# Minibinder variants against a Rhizobium/Agrobacterium response regulator

The binder covers two helices and their neighbouring loops on a response regulator from the Rhizobium/Agrobacterium group. Leucines, valines, an isoleucine and a tyrosine make much of this surface nonpolar, with serines and a few charged side chains alongside them.

Target sequence: MQKAVLIVEDEALIRFVAVDVLEDDGYVAYEAGSVLEAVGILSSREIDVLFTDVDMPGGLTGVDLAKLVAGVYPEIGILVTSGRYHVGADILPAGARFLPKPYDLGLLSSLARELMPHRSSYRAGSSS

The starting design is a helical minibinder of 65 residues that meets this surface with helices 2, 3 and 4.

Starting sequence: MSAFLRKVKDALGEELDPANLEFLEKVERAARAGDPGQIYFVDLMMNSDEAFEEFVEGIKRANRQ

A model of the two together, with the target as the first chain:
């Protein structure tokens, strides 16, 4: 039962480091360079944790992505990172965690682990 | 919001898998129930060719992985 993480970051080198860390932790890592690409992946893959940057190009931010995910798949753990300032809990969906940039890779690993579901990955509604 | 699902099905054809449909149906249901984030997302998909193409490419990339 391999857990999956979706990493959403528009800067490729930053994204690569996060992917490398989380794959070393034993996760399947999916990557996206934009919010809309990330939504596409969420529609096609089972994701256990979303790790997204706030400051993304285009019309949607990582906070918008987090809210969309929380509304559709409340079981997905949400981790949000930003370099501009701390994003308050009143902006993020309930249960979401915040990791300020520049972030400690060990803290990334431990927060992702805390957000992973205790159950096997599977799509919501599989019993219907 | 069957127009949204039809647009996605037309763009993906045989590449659309059941997981894609399950997610999209949940988004559409939440939008119909008045959730502003999902309403905004569906509206963006229906009214911006660039945003829609980026979304579709995300699905295609994920399906190839």

All structures and binding effects here come from computation, and none is measured. Each candidate is made from the baseline, the best design so far, and compared with it.

## 1. G37A

Binder Gly37, in helix 3, has no stable contact with the target. Relative to the starting design, G37A is predicted to improve binding greatly, and it enters the baseline.

The new methyl group rests against target Lys67. Alanine also favors a helix more than glycine does, so the gain may reflect both added packing and a steadier helix 3.

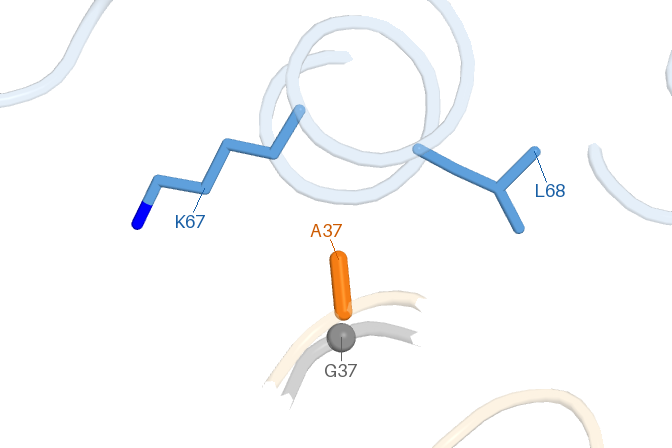
G37A beside target Lys67 and Leu68, with the old side chain in gray, the new one in orange and target residues in blue. Here and below, any dashes link polar atoms that lie close in one sampled model; the text follows the consensus of the predictions, so the two can differ.

## 2. F41Y+F55H

Binder Phe41 in helix 3 lies against target Leu36, Val39 and Leu68, while binder Phe55 in helix 4 covers target Val39 and Gly40. Predicted engagement of the target wanes sharply with F41Y+F55H, and the baseline stands.

The candidate cannot be placed reliably on the target. Both mutations bring polar groups to a nonpolar patch, where burial is probably costly, but their effects cannot be separated.

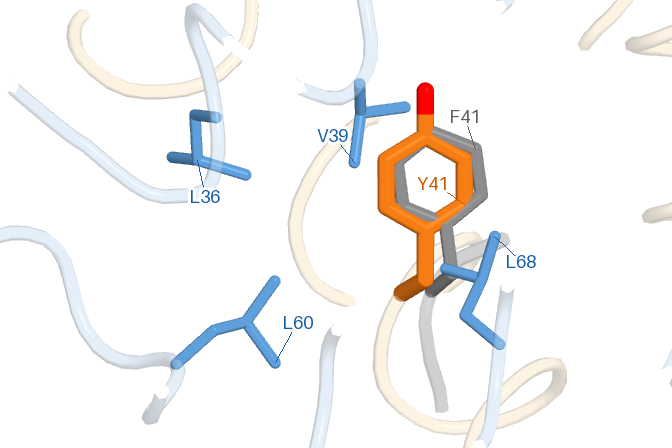
F41Y with target Leu36, Val39, Leu60 and Leu68.

## 3. A62L

Binder Ala62, in helix 4, touches target Ile41 and hydrogen-bonds through its backbone to target Arg45. Judged against the baseline, the modelled hold of A62L is far looser, so alanine stays.

No dependable bound arrangement emerges. Leucine is likely too bulky for a spot where the binder's backbone comes this close to the target.

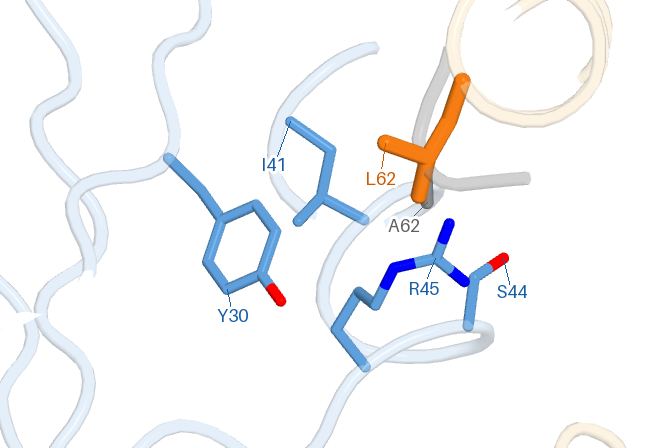
A62L with target Tyr30, Ile41, Ser44 and Arg45.

## 4. G58P+N63E

In helix 4, binder Gly58 grazes target Glu37, Gly40 and Ile41, and binder Asn63 just reaches target Ser44 and Arg45. G58P+N63E severely compromises predicted affinity and is not kept.

Pro58 presses on target Glu37 and Gly40, while Glu63 finds no lasting partner. In helix 2, binder Asn20 loses its hydrogen bonds to target Ser43 and Ser44. Proline may distort helix 4 and shift the whole binder, though the added charge could also contribute.

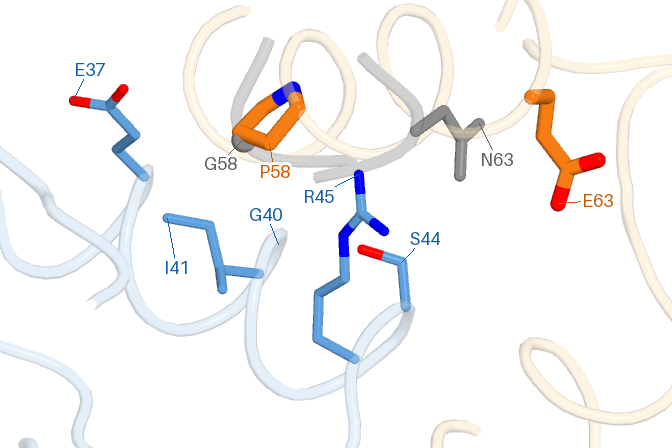
G58P+N63E with target Glu37, Gly40, Ile41, Ser44 and Arg45.

## 5. K26R+Q38L

Binder Lys26, in helix 2, lies along target Val72 and Tyr73. Binder Gln38, in helix 3, touches target Leu68 and hydrogen-bonds to its backbone. The computed effect of K26R+Q38L is to improve binding, and both mutations join the baseline.

Arg26 keeps lysine's packing and adds a hydrogen bond to the backbone of target Val72. Leu38 gives up glutamine's hydrogen bond but contacts target Val72 as well as Leu68. The gain could come from the arginine's bond, the leucine's nonpolar fit or both.

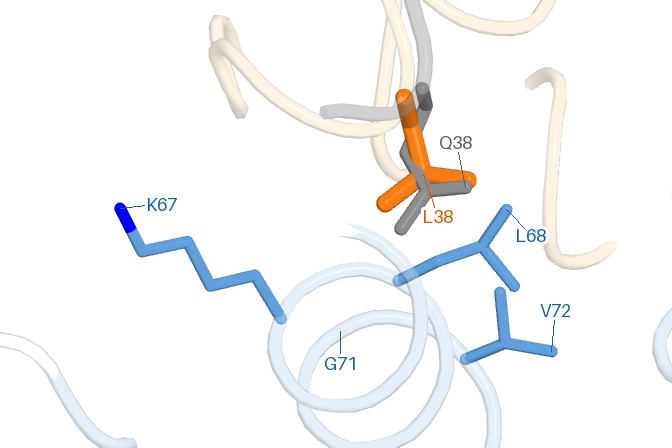
Q38L with target Lys67, Leu68, Gly71 and Val72.

## 6. L38E

Binder Leu38 sits against target Leu68 and Val72. With L38E, modelled engagement falls steeply, and the baseline keeps leucine.

Glu38 touches the same residues. Elsewhere, binder Ala37 reaches target Leu68, and binder Tyr40 hydrogen-bonds to the backbone of target Gly59. These additions apparently fail to repay the cost of drawing a carboxylate out of water onto nonpolar side chains.

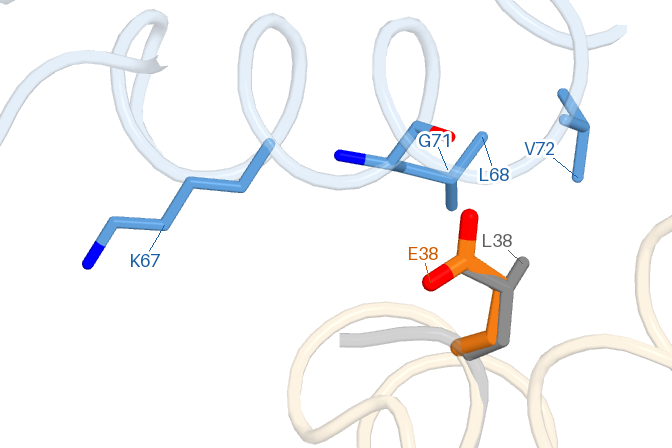
L38E with target Lys67, Leu68, Gly71 and Val72.

## 7. N20L

Binder Asn20, in helix 2, hydrogen-bonds to the side chains of target Ser43 and Ser44, and both its backbone and its side chain bond to the Ser43 backbone. The predicted grip of N20L is much weaker than the baseline's, and the mutation is dropped.

The candidate's position on the target is uncertain. Leucine is close to asparagine in size, but its side chain cannot form hydrogen bonds, which probably explains the loss.

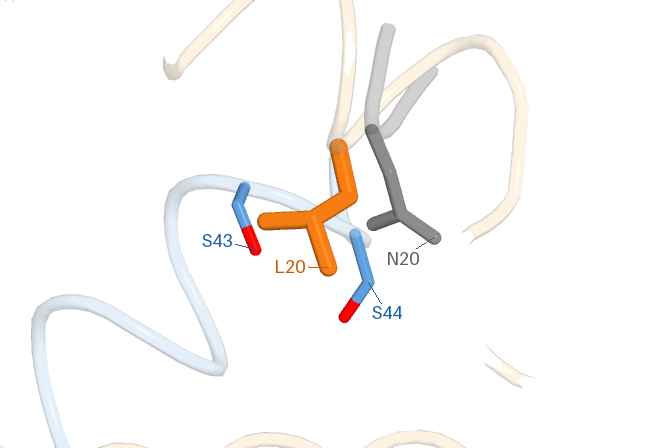
N20L with target Ser43 and Ser44.

## 8. L38Y

Binder Leu38 makes nonpolar contact with target Leu68 and Val72. L38Y greatly lowers expected affinity, leaving the baseline unchanged.

Tyr38 packs against both residues and hydrogen-bonds to their backbones, and binder Tyr40 gains a bond to the backbone of target Gly59. However, binder Arg26 separates from target Tyr73, and binder Ala37 from target Lys67. The large ring seems to make its contacts at its neighbours' expense.

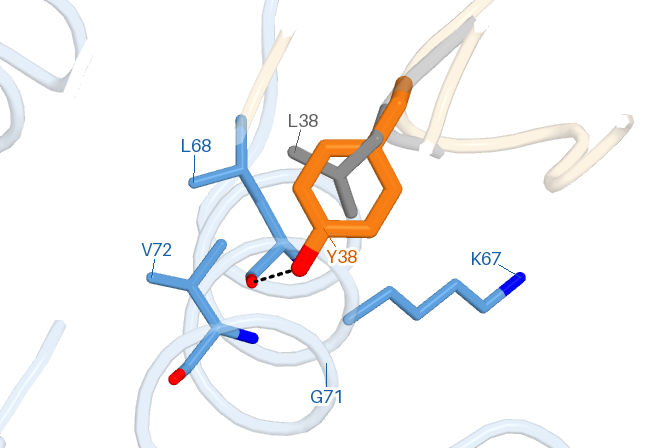
L38Y with target Lys67, Leu68, Gly71 and Val72.

## 9. N20D

Binder Asn20 is the hub of the hydrogen bonds to target Ser43 and Ser44. N20D is predicted to reduce binding by a wide margin and is set aside.

Asp20 still touches both serines and forms a salt bridge with target Arg123, but the hydrogen bonds to the serines are gone. Nearby, binder Phe23 trades target Val39 for Leu42, and binder Leu24 meets target Ser43. Aspartate lacks the amide's hydrogen-bond donor, and the salt bridge appears to be a poor substitute.

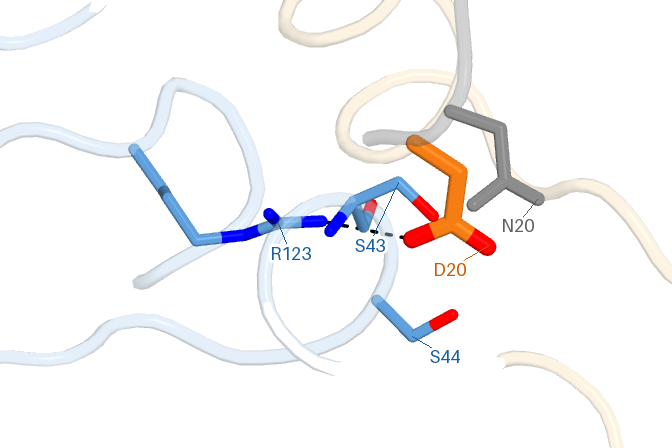
N20D with target Ser43, Ser44 and Arg123.

## 10. F23Y

Binder Phe23, in helix 2, nestles among target Val39, Ser43, Val72 and Tyr73. Computed engagement drops sharply with F23Y, so phenylalanine remains.

Tyr23 retains only target Ser43 and Tyr73. Binder Asn20 also loses hydrogen bonds to target Ser43, and binder Ala37 leaves target Lys67. The added hydroxyl probably fits poorly in this largely nonpolar site, displacing the ring and disturbing the wider interface.

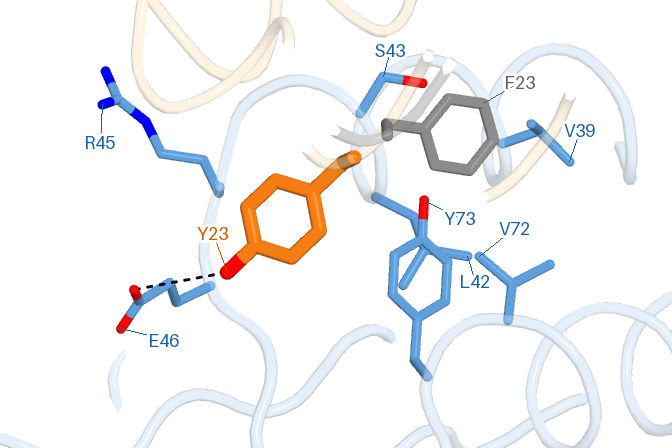
F23Y with target Val39, Leu42, Ser43, Arg45, Glu46, Val72 and Tyr73.

## 11. M45L+N63L

Binder Met45, in helix 3, rests on target Leu36, and binder Asn63 skims target Ser44 and Arg45. Against the baseline, M45L+N63L has a far looser predicted hold, and neither mutation is kept.

Leu45 hardly reaches target Leu36, and Leu63 stays as marginal as the asparagine, although binder Phe23 gains contact with target Leu68. Losing methionine's reach may matter, as may placing leucine beside polar residues. This pair does not distinguish the two.

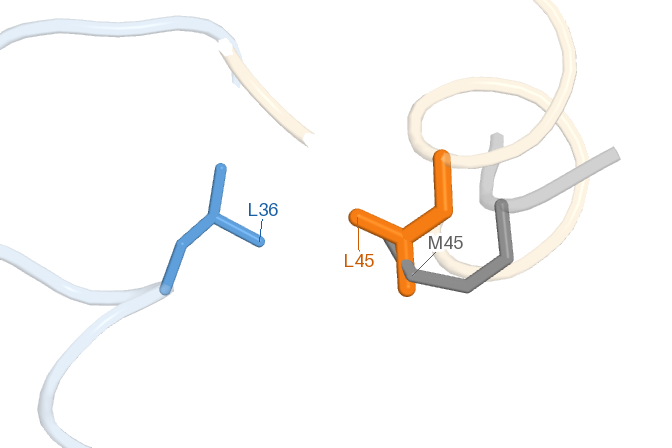
M45L with target Leu36.

## 12. L38E+A62D

Binder Leu38 covers target Leu68 and Val72, while binder Ala62 touches target Ile41 and bonds through its backbone to target Arg45. L38E+A62D heavily compromises modelled affinity, and the baseline stands.

There is no trustworthy complex from which to read contacts. L38E alone already causes a large predicted loss, so the result shows only that Asp62 does not rescue it, despite the nearby target arginine.

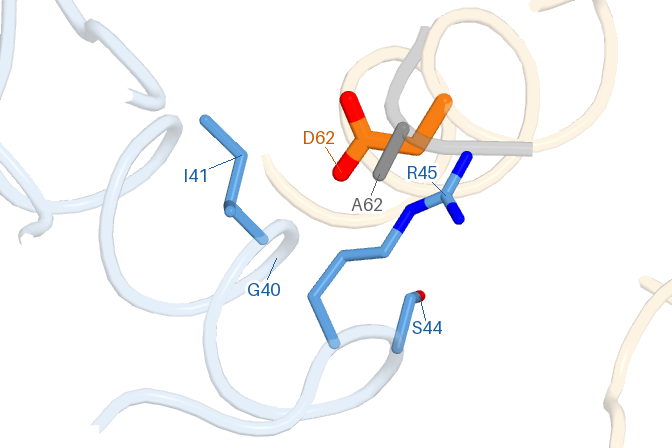
A62D, with the variant laid onto the baseline's pose, beside target Gly40, Ile41, Ser44 and Arg45.

## 13. R26L

Binder Arg26 lies across target Val72 and Tyr73 and hydrogen-bonds to the Val72 backbone. The expected effect of R26L is a large reduction in binding, so arginine is retained.

Leu26 preserves the packing but cannot make the hydrogen bond. This suggests that the position benefits from a long side chain with a polar, positively charged tip, which the original lysine also has.

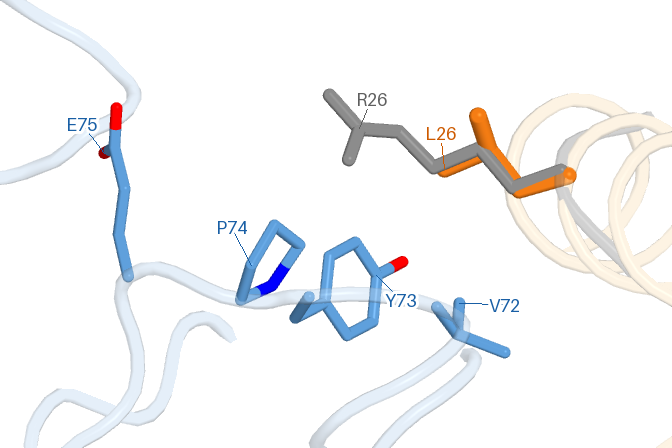
R26L with target Val72, Tyr73, Pro74 and Glu75.

## 14. D17T

Binder Asp17, in the loop before helix 2, makes no persistent contact with the target. Predicted engagement intensifies with D17T, which becomes part of the baseline.

Thr17 also stays clear of the target. Binder Phe23 gains contact with target Leu42, and binder Asn63 hydrogen-bonds to target Ser44, while binder Leu44 leaves target Leu36 and binder Ile59 leaves target Gly40. These mixed changes do not clearly explain the gain, though an indirect effect through the loop is possible.

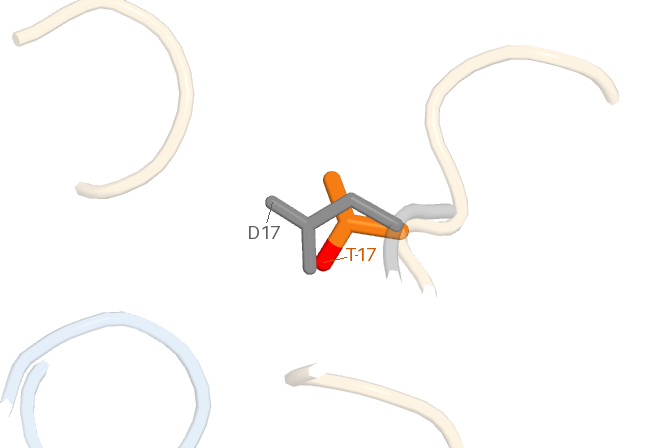
D17T, with no target residue near enough to be drawn.

## 15. F55L

Binder Phe55, in helix 4, contacts target Val39 in the current baseline. The modelled hold of F55L is firmer, and the mutation is carried forward.

Leu55 keeps that contact, and binder Phe23 now reaches target Leu68. A smaller side chain that remains nonpolar may let the surrounding surfaces settle closer together.

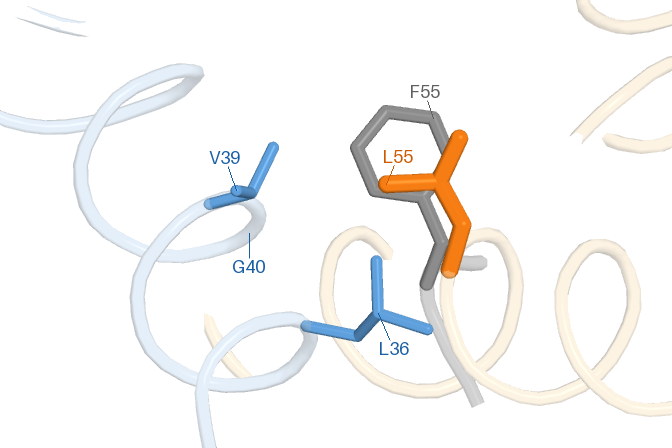
F55L with target Leu36, Val39 and Gly40.

## 16. A19Y

Binder Ala19, in helix 2, only brushes target Ser43. A19Y leaves predicted affinity about the same and is not adopted.

Tyr19 spreads over target Ser43, Ser44 and Arg45 and hydrogen-bonds to the Arg45 backbone, but binder Asn20 loses a hydrogen bond to target Ser43. The gains and the loss may roughly cancel.

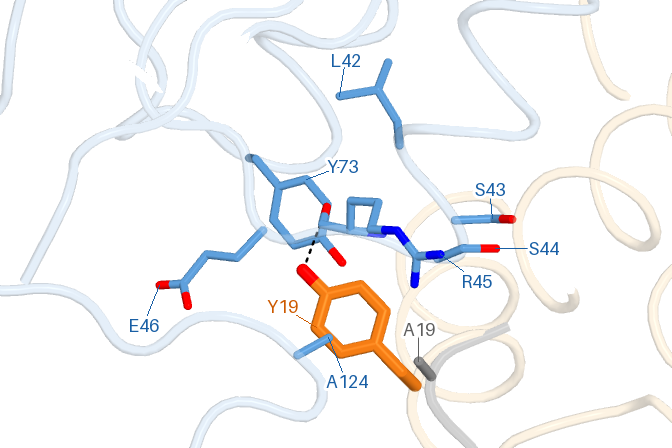
A19Y with target Leu42, Ser43, Ser44, Arg45, Glu46, Tyr73 and Ala124.

## The resulting design

The best design in the series carries D17T+K26R+G37A+Q38L+F55L. It is predicted to bind far better than the start, and its interface is modelled with confidence.

Final sequence: MSAFLRKVKDALGEELTPANLEFLERVERAARAGDPALIYFVDLMMNSDEAFEELVEGIKRANRQ

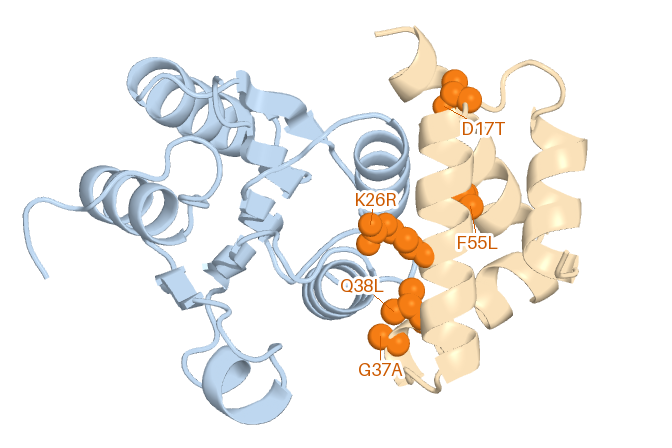
The whole final complex, with the target in pale blue, the binder in pale orange and side chains that differ from the start as orange spheres.

## What this target wants from a binder

The predictions favor a nonpolar center over target Leu36, Val39, Leu68 and Val72. On the binder, this means phenylalanine at 23 and leucine at 38 and 55. Binder Phe41 and Met45 complete the patch, although the evidence for keeping them comes only from paired mutations. Binder Tyr40 and Leu44 cover target Leu60 and are untested.

Around that center, the predictions favor specific hydrogen bonds: binder Asn20 to target Ser43 and Ser44, and binder Arg26 to the backbone of target Val72. Alanine suits the close approaches at binder positions 37 and 62, and threonine is preferred to aspartate at loop position 17, away from the interface.

They disfavor charges or hydroxyls against the nonpolar patch, extra bulk at binder positions 38 and 62, and replacements that remove the hydrogen bonds at 20 and 26. Proline within helix 4 is also suspect. New contacts alone are a poor guide, since those that come with a buried charge or disrupt existing interactions bring no predicted benefit at positions 19, 20 and 38.